# Building a strand-and-helix minibinder against peptide deformylase, one mutation at a time

## The starting design and how it sits

The target is a peptide deformylase from Vogesella, a member of the enzyme family that removes the formyl group from the first methionine of new bacterial proteins. The structures and binding outcomes here all come from computation; nothing was measured at the bench.

Target sequence: MPVRPIVSLADPCLRQPARPVGDIAAVLPLLADLADTLYASRNAVGLSAPQLGISLAVTVLDVSDNRDAPLVLINPQLLDSSGYDVNTEGCLSLPGVRGKVGRANRITLRAQGADGSWQQIKAADFLAVAIQHELDHLAGRVFIDHLPRWRQRWLYWRHPQWLRPR

Starting binder, 76 residues: MKKIKLIKVVRTKNGIFSILRDKKDKVSFAVYLNFKTKKYRFFARSYYSLEFLADKEDRKEVLKIVLKEYEKELKK

The binder lays a small sheet and two helices against the target. On strand 4, F43 sat among the target's L31, A35, P70 and V72, while A44 paired backbone to backbone with P70 and V72. V10, T12, F17 and Y32 covered the target helix residues A25, L28, P29 and A32. Around that greasy centre were charges: binder R41 with target D36, R21 and R45 with D115, and R59 with D68. Helix 1 added Y47 against L127 and L50 against A69.

Each variant below was compared with the best design so far, which I call the template.

## Strand 4 and the loop after strand 1

The first variant was A44M. A44 is a small residue on strand 4, and its contribution was the backbone pairing with the target's P70 and V72. The longer side chain is predicted to bind about as well as alanine, so the template stayed as it was. M44 did lie against A69 and P70, but only the backbone bond to P70 remained. The extra greasy contact may have been offset by the lost bond.

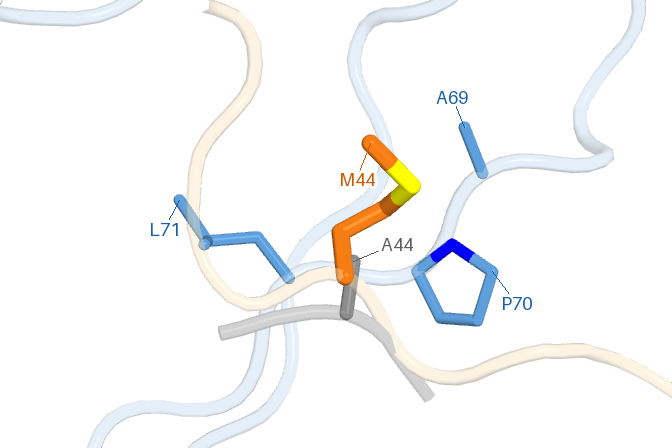
A44M in close-up, with the old side chain gray, the new one orange and target residues A69, P70 and L71 blue. Throughout, dashed lines are the polar contacts of just the one model drawn; a bond that most other predictions lack is treated as absent in the text.

Next came N14R, in the loop between strands 1 and 2, where N14 had no lasting contact with the target. This variant is predicted to bind more tightly, and R14 joined the template. The arginine formed a salt bridge with target D33 and a hydrogen bond to the backbone of P29, and nearby F17 now also touched P29. A positive charge beside an acid that N14 had left unused probably explains the gain.

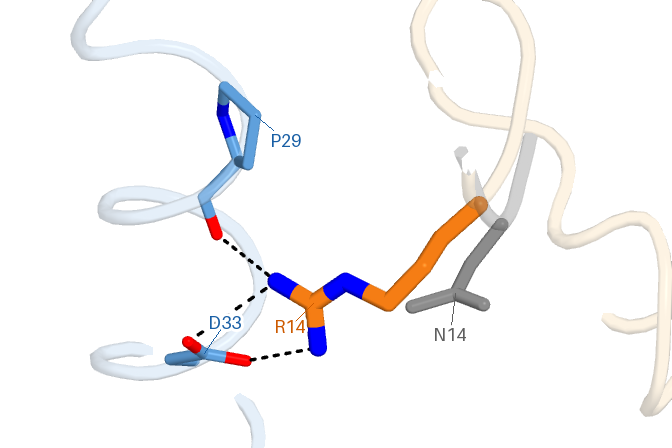
N14R in close-up, with target residues P29 and D33.

## Helix 1, helix 2 and the R45 loop

Y48E swapped an aromatic residue on helix 1 for an acid. Y48 had no steady partner on the target. The mutation is predicted to make binding tighter, and it was carried forward. E48 only grazed Q119, so the contacts do not really account for the improvement.

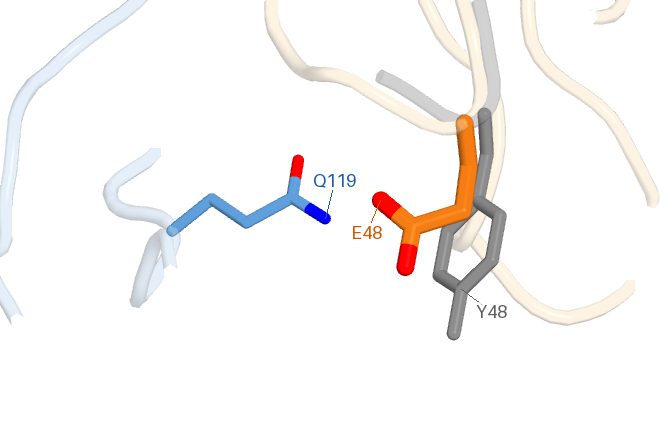
Y48E in close-up, with target residue Q119.

R59N tested helix 2, where R59 held a salt bridge with target D68. With asparagine there, the design is predicted to bind far more weakly, and the template kept its arginine. N59 had no steady contact. Y47 picked up V63 and L71, and F17 picked up A32, but R41 let go of A35. Asparagine carries no charge to answer D68, which is the likeliest cause.

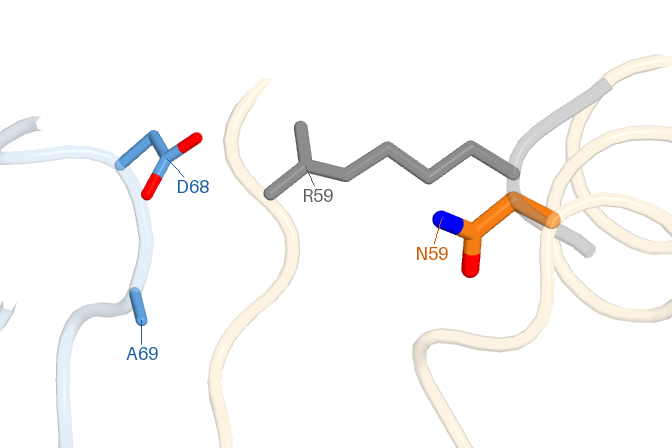
R59N in close-up, with target residues D68 and A69.

R45Q changed the loop after strand 4. R45 was a busy residue: it had a salt bridge with D115, hydrogen bonds to S117 and Q119, and packing against G113 and Q119. Predicted binding was tighter with glutamine, which became part of the template. Q45 rested on G113 and A114 and bonded to the backbone of A114. Elsewhere, R21 gained a hydrogen bond to S117 and A44 a contact with L71, while S28 lost its bond to D115. Since R21 still paired with D115, a second arginine there may have been dispensable.

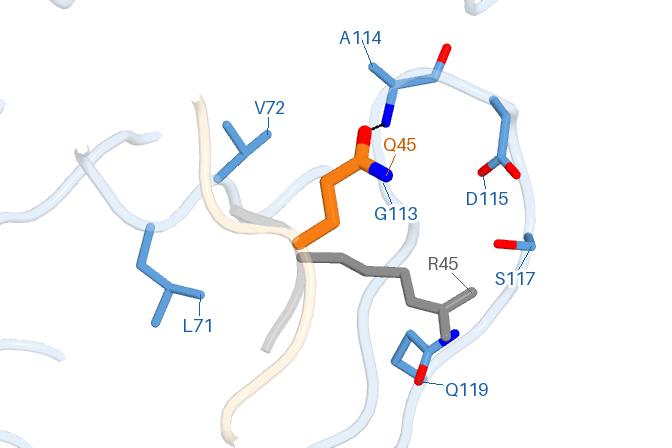
R45Q in close-up, with target residues L71, V72, G113, A114, D115, S117 and Q119.

## The start of strand 3 and the face of helix 1

K26G removed a whole side chain at the start of strand 3, one that had no steady contact with the target. The variant is predicted to bind more weakly, so K26 stayed. G26 touched nothing either; what disappeared was R21's hydrogen bond to S117 and L53's packing on A69. The effect seems indirect, and the contacts do not show how it arises.

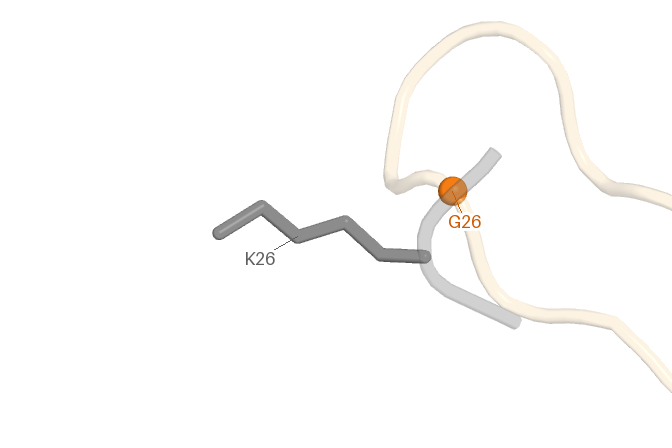
K26G in close-up, with the old binder laid onto the new pose and no target residue near enough to be drawn.

L50I made a subtle change on helix 1, where L50 lightly brushed the target's A69, L71 and L127. No real difference in binding is predicted, and the leucine was kept. I50 grazed only L127. The two side chains are nearly equal in size and greasiness, which fits the flat result.

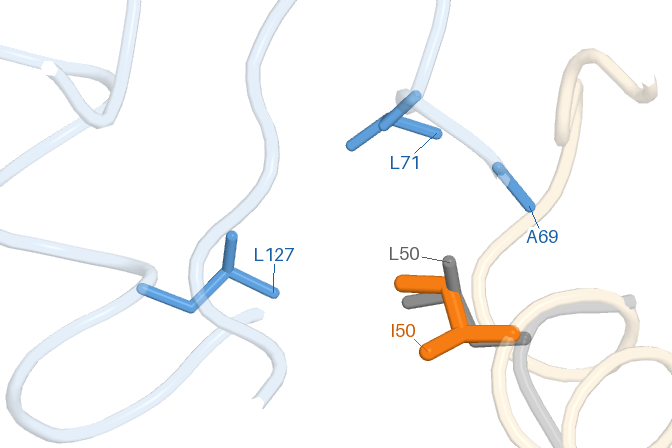
L50I in close-up, with target residues A69, L71 and L127.

Y47L, one turn earlier on the same helix, replaced a tyrosine that leaned on L127. Here too predicted binding was essentially unchanged, and Y47 remained in the template. L47 leaned on I121 instead, so one greasy contact apparently stood in for another.

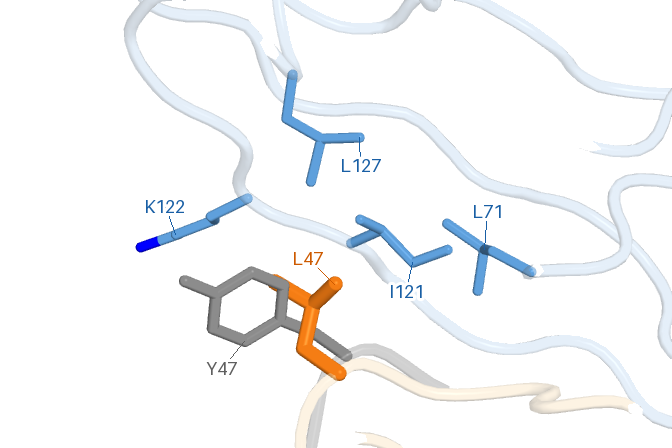
Y47L in close-up, with target residues L71, I121, K122 and L127.

## Strands, loops and helices changed together

K8M/A44G/L50E altered three places. K8 on strand 1 lightly touched D115, A44 paired with P70 and V72 and also met L71, and L50 brushed its greasy neighbours. The trio is predicted to bind far more weakly, and the template was unchanged. The model gave no trustworthy placement for this variant, so there are no new contacts to read. An acid facing A69, L71 and L127 is a plausible culprit, but the three mutations cannot be separated.

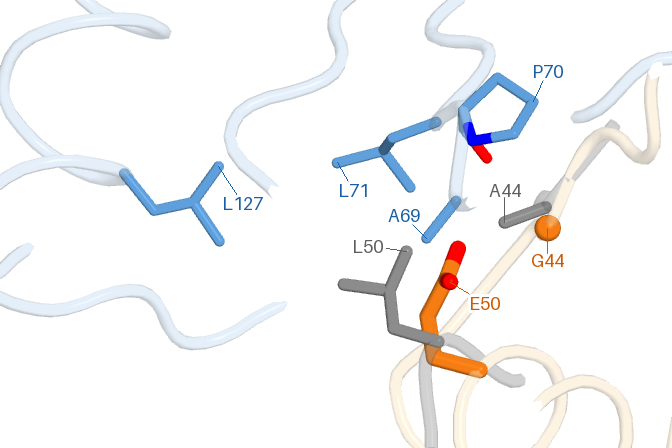
A44G and L50E in close-up, with target residues A69, P70, L71 and L127.

I19L/D25V/Y47L came next. I19 on strand 2 packed against A114 and D115, D25 in the following loop barely reached Q119, and Y47 leaned on L127. Together the mutations are predicted to tighten binding, and all three entered the template. L19 kept the same two contacts, V25 made a hydrogen bond to Q119 through its backbone, and L47 moved to I121. S28 and Q45 gained bonds to D115, while R21 lost its bond to S117. Y47L had been neutral alone on this same template, so the gain probably needed I19L, D25V or the combination.

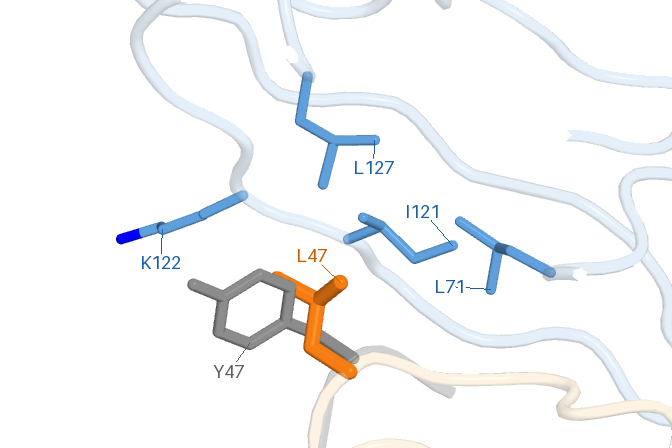
Y47L in close-up, with target residues L71, I121, K122 and L127.

T12Q/D22E/Y32F touched strands 1, 2 and 3. T12 packed on P29, Y32 packed on A32, and D22 had no steady contact. This variant is predicted to bind far more weakly, and none of it was kept. Again no reliable pose came out, so the contacts cannot say which mutation did the damage. Glutamine is bulkier and more polar than threonine, which may suit P29 poorly.

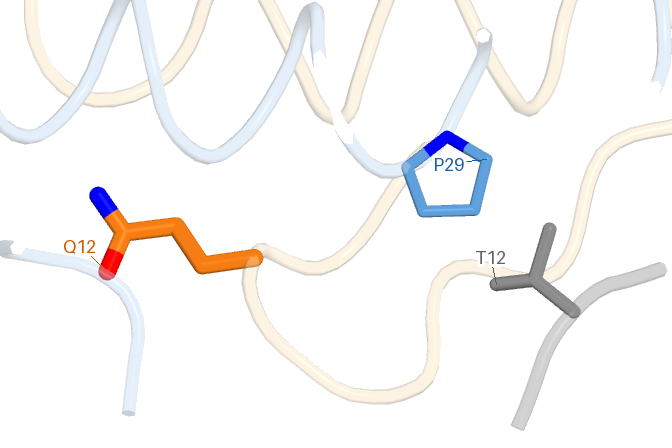
T12Q in close-up, with the variant laid onto the earlier design's pose and target residue P29 shown.

K3D/K26G/D58N changed three residues at the rim. K3 and D58 had no steady contact, and K26 only skimmed Q119. The trio is predicted to bind more tightly, and it became the new template, glycine 26 included. None of the new residues touched the target steadily. Q45 gained a hydrogen bond to S117 but no longer packed on A114, and S28 lost its bond to D115. The contacts leave the gain unexplained. K26G had looked harmful alone, though on an earlier template.

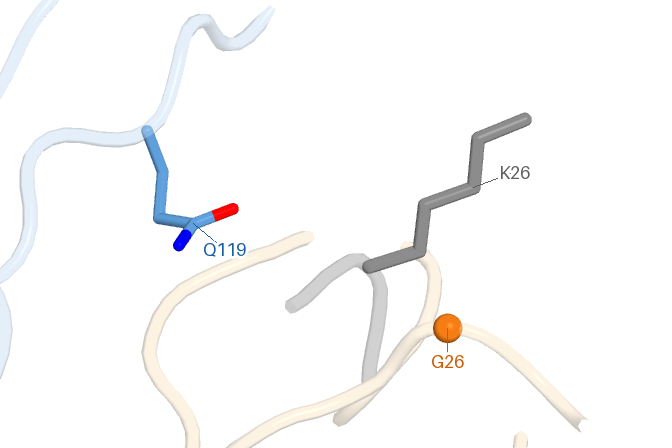
K26G in close-up, with target residue Q119.

## Strand 3, strand 4 and the patch around A69

Y32F/Y40P/L50I combined a strand 3 change with one on strand 4 and one on helix 1. Y32 packed on A32, L50 on L71, and Y40 touched nothing steadily. Predicted binding came out level with the template, which was retained. F32 and I50 kept the old contacts, and P40 made none. F42 gained A69, whereas R21 lost its salt bridge with D115 and R41 its contact with P70. Those shifts may roughly cancel.

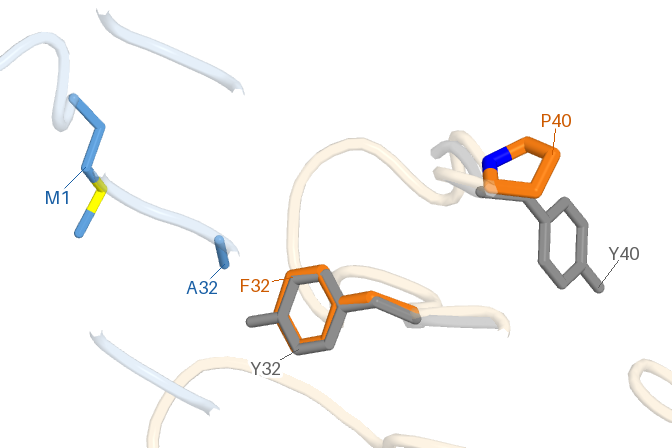
Y32F and Y40P in close-up, with target residues M1 and A32.

F42E/L50N/R59H put polar groups around the same patch. F42 had skimmed D68, A69 and P70, L50 had packed on L71, and R59 had paired with D68. The variant is predicted to bind far more weakly, and the template stood. N50 reached A69 and the backbone of P70, but E42 barely met P70 and H59 had no steady contact. R41 and F43 both lost P70. Losing the D68 salt bridge probably contributed, as R59N suggested, though the trio does not isolate it.

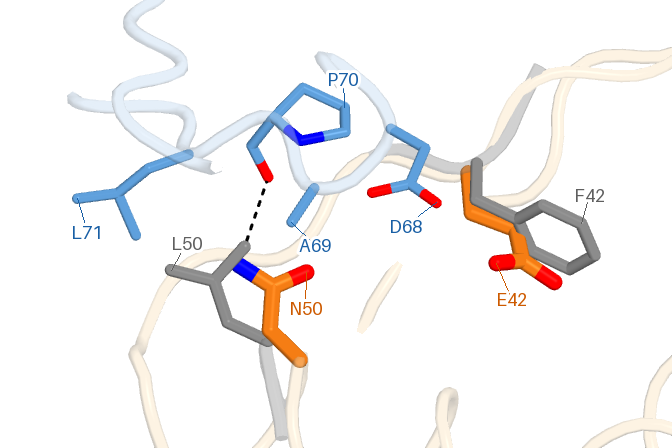
L50N and F42E in close-up, with target residues D68, A69, P70 and L71.

Y32F was also made by itself. Y32 packed on target A32, and removing its hydroxyl is predicted to leave binding about the same, so the tyrosine stayed. F32 packed on A32 just as before. The aromatic ring appears to be what counts here.

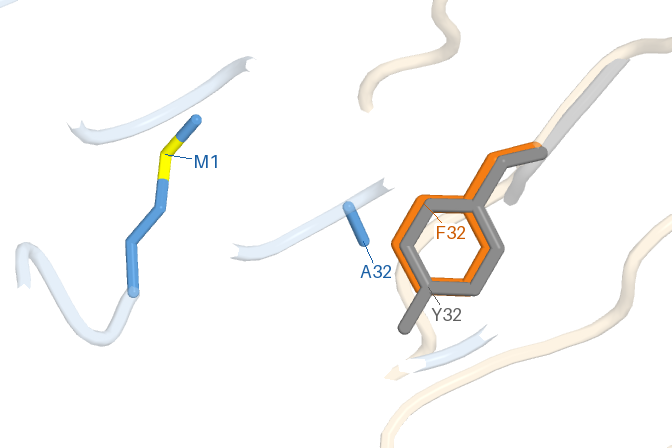
Y32F in close-up, with target residues M1 and A32.

## The finished design

The best design overall is therefore the template that took in K3D/K26G/D58N. It carries nine mutations relative to the start: K3D, N14R, I19L, D25V, K26G, R45Q, Y47L, Y48E and D58N. It is predicted to bind far more tightly than the starting design.

Final binder: MKDIKLIKVVRTKRGIFSLLRDKKVGVSFAVYLNFKTKKYRFFAQSLESLEFLADKENRKEVLKIVLKEYEKELKK

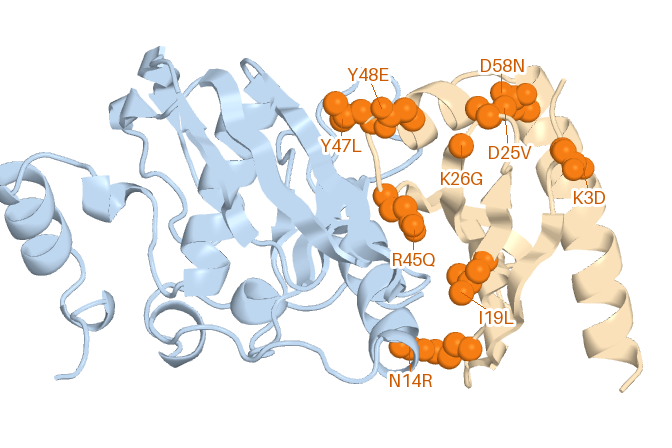
The whole final complex, with the target pale blue, the binder pale orange and the side chains that differ from the start shown as orange spheres.

## What this target wants from a binder

The predictions favor arginines placed against the target's scattered acids. R14 beside D33 helped, and R59 beside D68 looks hard to replace: asparagine alone cost a great deal, and histidine appeared in a trio that failed. R41 with D36 and R21 with D115 were never mutated, so keeping them is sensible but untested. More charge is not always better, since glutamine at 45 was favored over arginine close to D115.

In the middle, the predictions favor greasy side chains. V10, F17 and F43 cover L28, L31, A35, P70 and V72, and they too were left untested. Position 32 accepts tyrosine or phenylalanine, position 47 tyrosine or leucine, and position 50 leucine or isoleucine. Acidic or polar residues at 42 and 50 appeared only in failing combinations, so avoiding them is cautious advice, not a proven rule. The same goes for glutamine at 12.

Position 44 pairs through its backbone, and a larger side chain there brought no predicted benefit. Leucine at 19 and valine at 25 are favored as a package with L47. At the rim, E48 helped for no visible reason, and G26 was favored only alongside D3 and N58, so it is best tested in that company.